# Fitting a nanobody to a DUF4145 domain

The target, a bacterial DUF4145 domain-containing protein, presents a largely helical site where oily side chains lie among acidic and basic ones. A binder has to cover the nonpolar surface without stranding charges away from water or a partner.

Target sequence: MIRRLIETLIIESFEKNNISHTIKNQTGDFFYLSDLISKTLTESSWNLSRNARQALPKLKDIGDKSAHSRRFNAVRNDIDKINPQIRVVVQELVYLAGLK

Starting nanobody: QVQLQESGGGLVQAGGSLRLSCAASGGVDSILFMAWFRQAPGKAREFAAGILVKRGRTDYEDSVKGRFTISRDNAKNTMYLQMNSLKPEDTAVYYCAATSLERDPDTGEPILNDYWGKGTQVTVSS

Here is the predicted structure of the unmutated complex.
Amino acid sequence: MIRRLIETLIIESFEKNNISHTIKNQTGDFFYLSDLISKTLTESSWNLSRNARQALPKLKDIGDKSAHSRRFNAVRNDIDKINPQIRVVVQELVYLAGLK
Amino acid sequence: QVQLQESGGGLVQAGGSLRLSCAASGGVDSILFMAWFRQAPGKAREFAAGILVKRGRTDYEDSVKGRFTISRDNAKNTMYLQMNSLKPEDTAVYYCAATSLERDPDTGEPILNDYWGKGTQVTVSS
Repeated sequence: MIRRLIETLIIESFEKNNISHTIKNQTGDFFYLSDLISKTLTESSWNLSRNARQALPKLKDIGDKSAHSRRFNAVRNDIDKINPQIRVVVQELVYLAGLK
Repeated sequence: QVQLQESGGGLVQAGGSLRLSCAASGGVDSILFMAWFRQAPGKAREFAAGILVKRGRTDYEDSVKGRFTISRDNAKNTMYLQMNSLKPEDTAVYYCAATSLERDPDTGEPILNDYWGKGTQVTVSS
């Protein structure tokens, strides 16, 4: 649930700012979570809060680890460890997407 | 507290269609995202489709893309899953899910909460 929510919020934030072309590959498909986070961190159209700048890399690390041979339980445990960071990221992305 | 109630499941022949509904009640104003998950016998629960509530941006698992359409009626607080071209592999319990951004009434801090329905059975016969 949370991975799909964050991916969708990032995409909406880029579309709200008319820069969604920067998060698509050459065939027009949107990037997955790890690359979406990298693009969010480097995007010059916005200034991330300090808390969001600190939390997004932690979520990117979990995205990278889940790409290969991660057991389902291990992925869930990693998400549970960073729940406060997830809240910070979700709040920031809601703001960037213009949903608040 | 958000409560979710699914309906519309049943038995259908391969190639047929079904429409699932999920009615949300309670703290619906705080819902950010709603989704359908499915669980086939002996398998893990998997994401099928999701919708960002206020903007309507949709997301689909590759195996259902082009066959399933998620939508929402904001006035009724009801999410739908239109399932077309059904295959026996689509046989599963389908769960409605919602993620809300709420505030702790004591501390004022934001809280992410997940809510799940009881599920509705979809069976696709050959």

All structures and outcomes here are computed, with each mutation's effect inferred from a modelled complex rather than measured. Numbering runs sequentially along each chain, without an antibody scheme. Every mutant is made from the best design so far and compared with it, and its mutations are carried forward only where stated.

## 1. What do L52N and R55H do in the binder's CDR2?

Result: The mutant is far less likely to bind, by the model. Binder L52 originally rests against target T8, L9, E12 and L99. Binder R55 forms a salt bridge with target E12 and hydrogen-bonds to the backbone of target A97 and G98. The mutant has no reliable placement, but losing both a nonpolar contact and a long, charged side chain is a plausible cause.

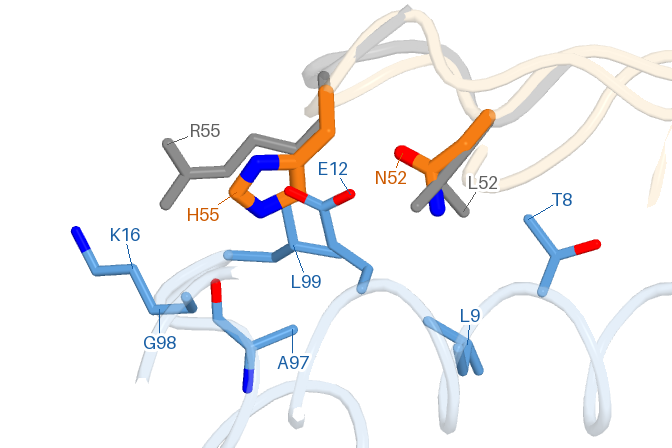
L52N and R55H laid onto the earlier pose near target T8, L9, E12 and L99, with old side chains gray, new ones orange and target residues blue. Only one of the repeated predictions is pictured each time, with dashes for its possible hydrogen bonds; the text goes by what most predictions agree on, which may be fewer bonds.

## 2. How do D59K in CDR2 and D114T in CDR3 fare?

Result: Predicted binding is essentially unchanged. Binder D59 pairs with target R4 but sits near the like-charged E7. Lysine reverses this, pairing with E7 while approaching R4, so the effects may cancel. Binder T114 contacts target M1, which the aspartate only grazed.

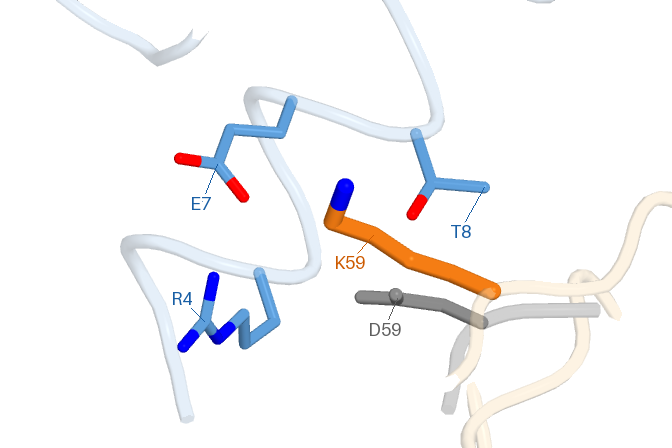
D59K beside target R4, E7 and T8.

## 3. What follows from L32K in CDR1 and I111T in CDR3?

Result: The pair is expected to hurt binding. Binder L32 lies against target V94, whereas lysine only brushes V94, L99 and K100. Binder position 111 hardly meets target R87 in either form. Replacing a hydrophobic contact with a charge is therefore the likelier cost.

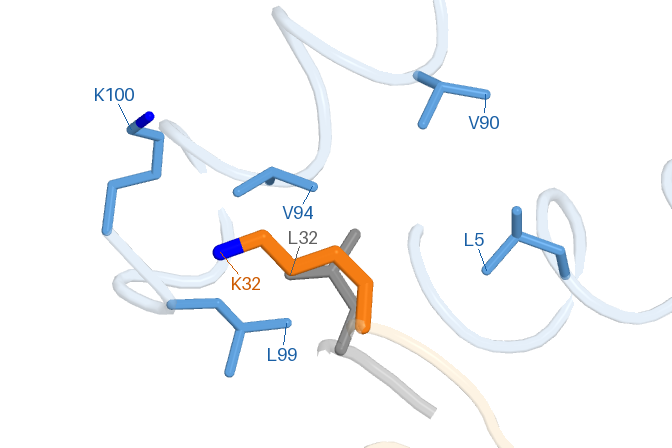
L32K near target V94, L99 and K100.

## 4. What happens with A35D in CDR1 and A97V in CDR3?

Result: The mutant comes out far behind in the prediction and cannot be placed with confidence. Binder A97 originally contacts target M1, and binder A35 just reaches it. Aspartate may put a charge in nonpolar surroundings, or valine may crowd them; the two effects cannot be separated.

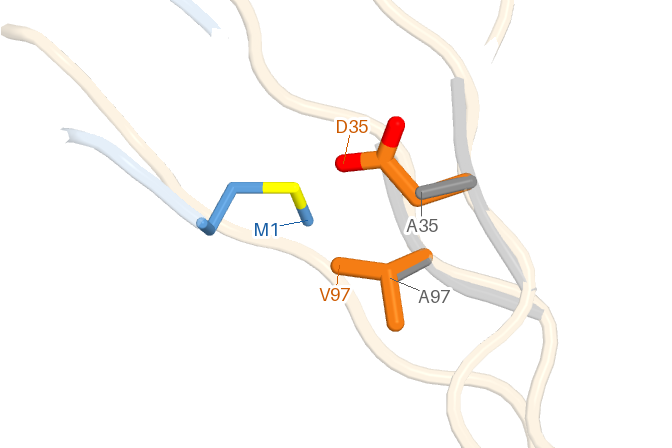
A35D and A97V laid onto the earlier pose beside target M1.

## 5. How does the binder respond to L52I in CDR2 and A98V in CDR3?

Result: These mutations are predicted to diminish binding. Isoleucine keeps leucine's contacts with target T8, L9 and L99 but misses E12, and binder F33 loses target T8. Binder position 98 remains marginal to target M1. Branching nearer the backbone may spoil the fit at 52, though A98V could contribute.

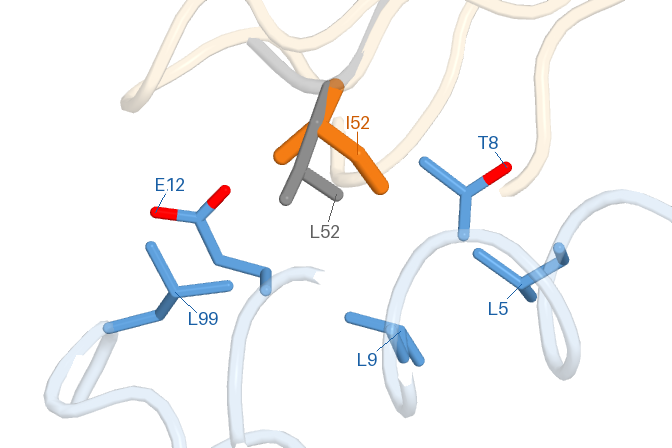
L52I among target L5, T8, L9, E12 and L99.

## 6. What do L101E and P110I do in CDR3?

Result: The prediction puts the mutant about level. Binder E101 gains a salt bridge with target K100, which leucine scarcely reached. At binder position 110, isoleucine gives up proline's contact with target Q91 and its backbone hydrogen bond to target R87. Gain and loss may balance, or both may matter little.

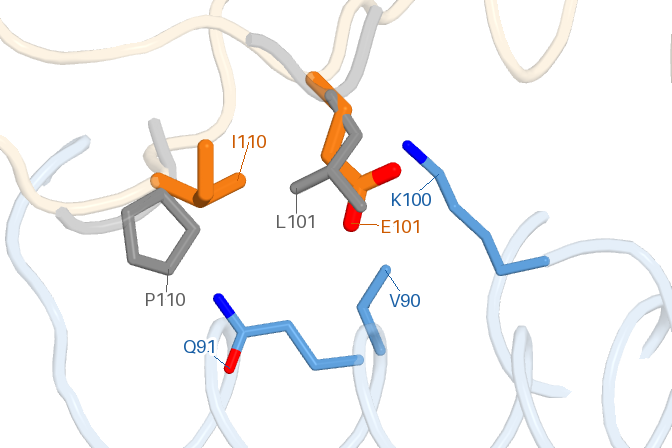
L101E and P110I near target V90, Q91 and K100.

## 7. How do A97T and R103F in CDR3 fare?

Result: The mutant is about as likely to bind, by the model. Binder T97 keeps alanine's contact with target M1. R103F removes a positive charge near target K100 and adds contact with target Q91; the contacts do not explain why this brings no gain. Tolerance of threonine, which is shaped like valine, points toward A35D as the problem in mutant 4.

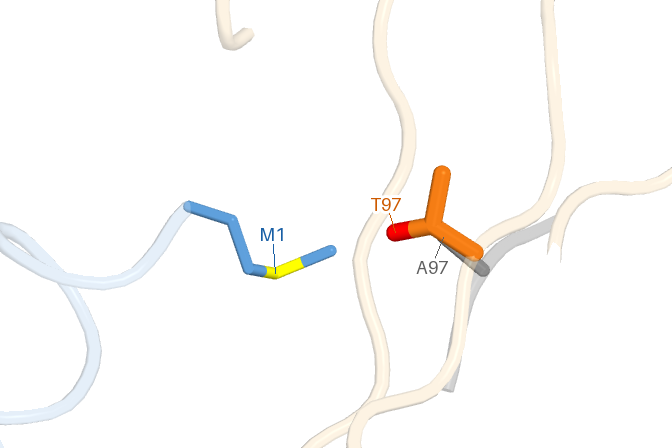
A97T beside target M1.

## 8. What follows from F33V in CDR1 and T99M in CDR3?

Result: This mutant falls behind in the prediction. The ring of binder F33 spans target M1, R4, L5 and T8, while valine reaches only L5. Binder M99 adds target M1 and I2 to threonine's contact with L5, but binder L52, R57 and A97 lose contacts. Removing the broad ring probably outweighs what methionine supplies.

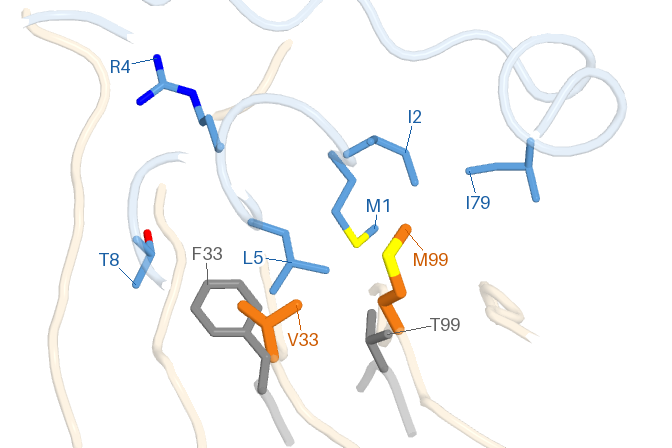
F33V and T99M near target M1, I2, R4, L5 and T8.

## 9. What happens with R55N and D59E in CDR2?

Result: The combination is expected to hurt binding. Binder N55 still touches target L99, but replaces the salt bridge to target E12 with a hydrogen bond and loses the bonds to the target's backbone. Binder E59 contacts target T8 and no longer pairs with R4. Since mutant 2 tolerated losing that pairing, the missing arginine is the stronger suspect.

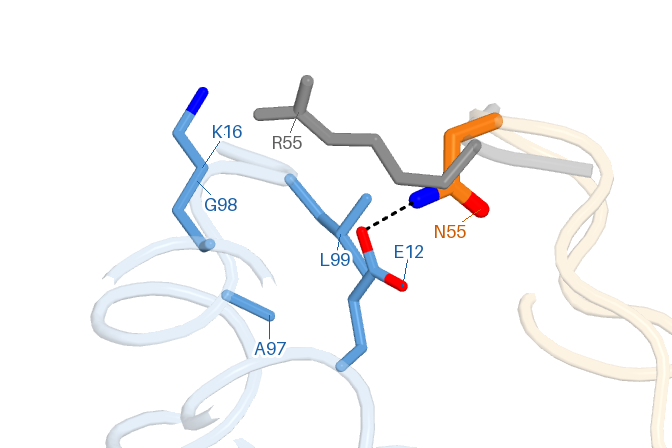
R55N near target E12, K16, A97, G98 and L99.

## 10. What do D29Y in CDR1 and N113W in CDR3 do?

Result: The mutant is predicted to boost binding and becomes the best design so far, so both mutations are carried forward. Binder position 29 makes no stable target contact before or after. Neither does binder N113, but tryptophan lies against target I79, D80 and K81. The pose shifts, and binder D114 now contacts target M1 and I82 and forms a backbone hydrogen bond with D80. The large ring probably extends the interface, although D29Y may act indirectly.

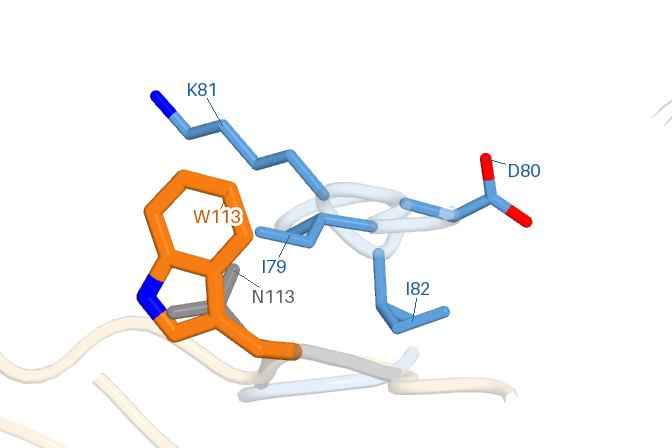
N113W near target I79, D80, K81 and I82, with the old binder laid onto the new pose.

## 11. How do L52F in CDR2 and D114T in CDR3 fare?

Result: The mutant is much less likely to bind, by the model. Binder F52 reaches the same target residues as leucine, yet the pose moves, separating binder F33 from target T8 and binder A97 from target M1. Binder T114 retains the backbone bond to target D80 but loses M1 and I82. The ring may be too bulky. D114T, tolerated in mutant 2, may also matter more in this arrangement.

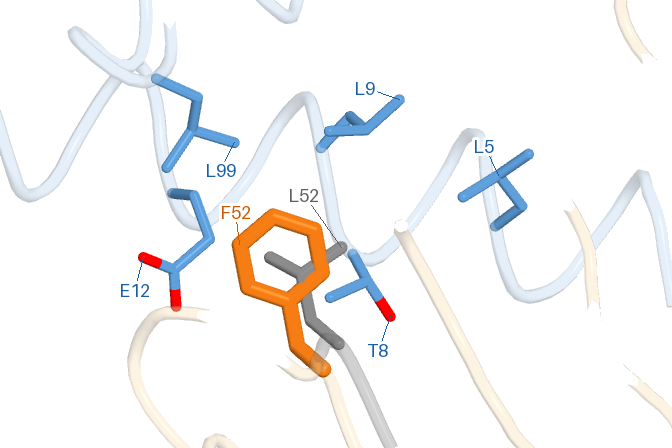
L52F among target L5, T8, L9, E12 and L99.

## 12. What follows from R55N in CDR2 and L112W in CDR3?

Result: The pair is predicted to diminish binding sharply, and no dependable pose emerges. Binder L112 had nestled against target I82, I86, R87 and V90, with a backbone hydrogen bond to I82. Tryptophan may overfill that space, compounding the loss of binder R55's salt bridge to target E12.

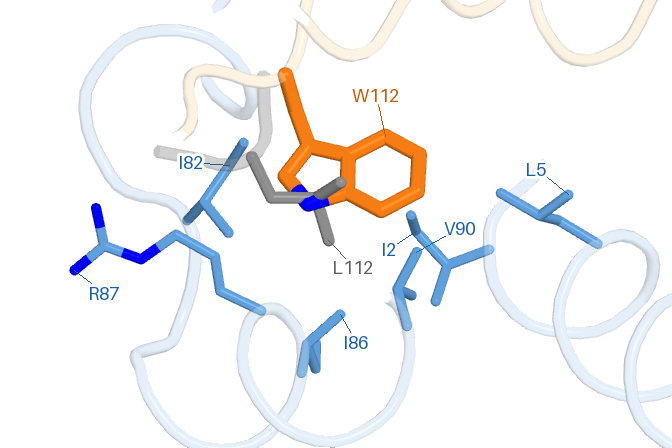
L112W near target I82, I86, R87 and V90.

## 13. How does the binder respond to F33L in CDR1 and L52W in CDR2?

Result: This mutant trails far behind in the prediction. Binder L33 keeps none of phenylalanine's steady target contacts. Binder W52 gains target L5 but loses E12. As the pose shifts, binder L32 leaves target V94, and binder R55 leaves target G98 and L99. Shrinking one central side chain while enlarging another seems to unseat their neighbors.

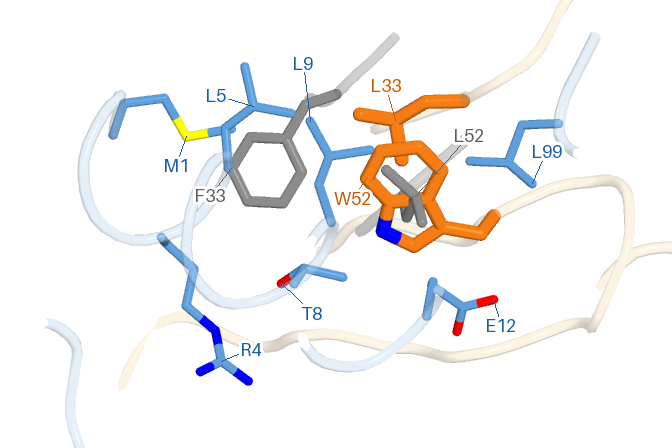
F33L and L52W near target M1, R4, L5, T8, L9, E12 and L99.

## 14. What happens with P110Y and I111Y in CDR3?

Result: The two tyrosines are expected to hurt binding greatly. Binder Y110 loses proline's contact with target Q91, and its backbone bonds to target I82 instead of R87. Binder Y111 adds target D80 to an existing contact with K81. However, the pose shifts, pulling binder F33 off target M1 and R4 and binder L52 off target T8. Because mutant 6 tolerated losing the proline, added bulk is the likelier explanation.

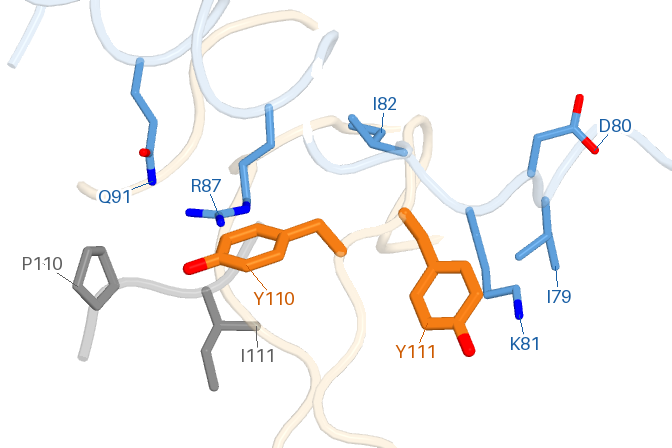
P110Y and I111Y near target D80, K81, I82, R87 and Q91, with the old binder laid onto the new pose.

## 15. What do L112I and D114Y do in CDR3?

Result: The mutant is less likely to bind, by the model. Binder I112 retains target I86, R87 and V90 but loses I82, including the backbone bond. Binder Y114 touches target I2, giving up M1, I82 and the backbone bond to D80. Together they appear to peel this stretch of CDR3 away from the target's backbone.

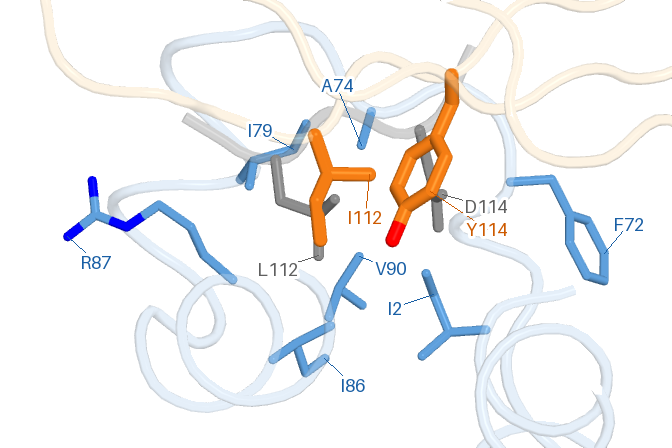
L112I and D114Y near target I2, I79, I86, R87 and V90.

## 16. How do T99I and D114E in CDR3 fare?

Result: The mutant comes out ahead in the prediction, and both mutations are kept. Binder T99 touched only target L5, whereas isoleucine also covers M1 and I2. Binder E114 keeps target M1, trades I82 for I79, and moves its backbone bond from D80 to N77, with which it forms another hydrogen bond. Either mutation could be responsible. Methionine reached the same residues as I99 in mutant 8, but there F33V may have masked any benefit.

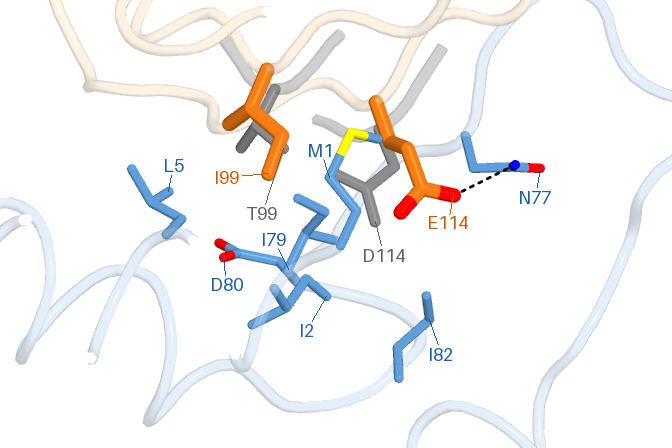
T99I and D114E near target M1, I2, L5, N77, I79, D80 and I82.

## What the predictions favor

The best design overall carries D29Y, T99I, N113W and D114E. It has a confidently modelled interface and is predicted to be far more likely to bind than the starting nanobody.

Final sequence: QVQLQESGGGLVQAGGSLRLSCAASGGVYSILFMAWFRQAPGKAREFAAGILVKRGRTDYEDSVKGRFTISRDNAKNTMYLQMNSLKPEDTAVYYCAAISLERDPDTGEPILWEYWGKGTQVTVSS

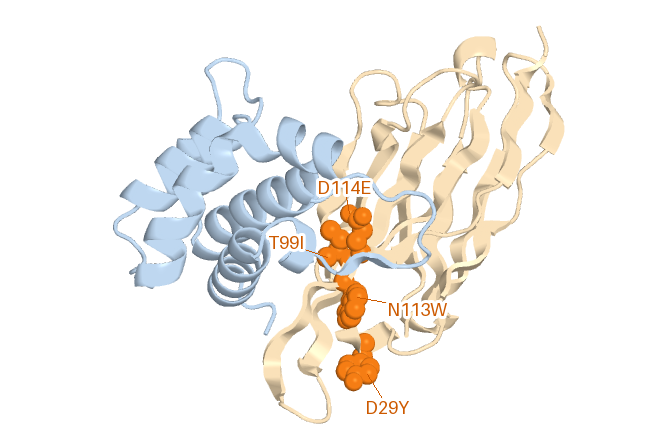
The final complex, with the target pale blue, the binder pale orange and side chains that differ from the start as orange spheres.

The predictions favor close nonpolar cover of the target's first helix, with an aromatic ring at binder position 33, leucine at 52, isoleucine at 99 and small side chains at 35 and 97 beside target M1. Leucines at binder positions 32 and 112 suit target V94 and the I86 and V90 patch, respectively. Binder R55 and R57 supply long, positive side chains for target E12 and E15, though R57 was never varied.

In CDR3, the favored arrangement runs along the target's strand: binder W113 now lies against target R76, N77 and D78, while binder L112, E114 and W116 form backbone bonds with target I79, N77 and V75. Charge at binder positions 59, 101 and 103 appears more flexible.

Since mutations came in pairs, individual credit remains uncertain. On the binder, the predictions argue against shrinking F33 or R55, replacing L52 or L112 even with isoleucine, placing charge at 32 or 35, and crowding 110 and 111 with aromatic rings.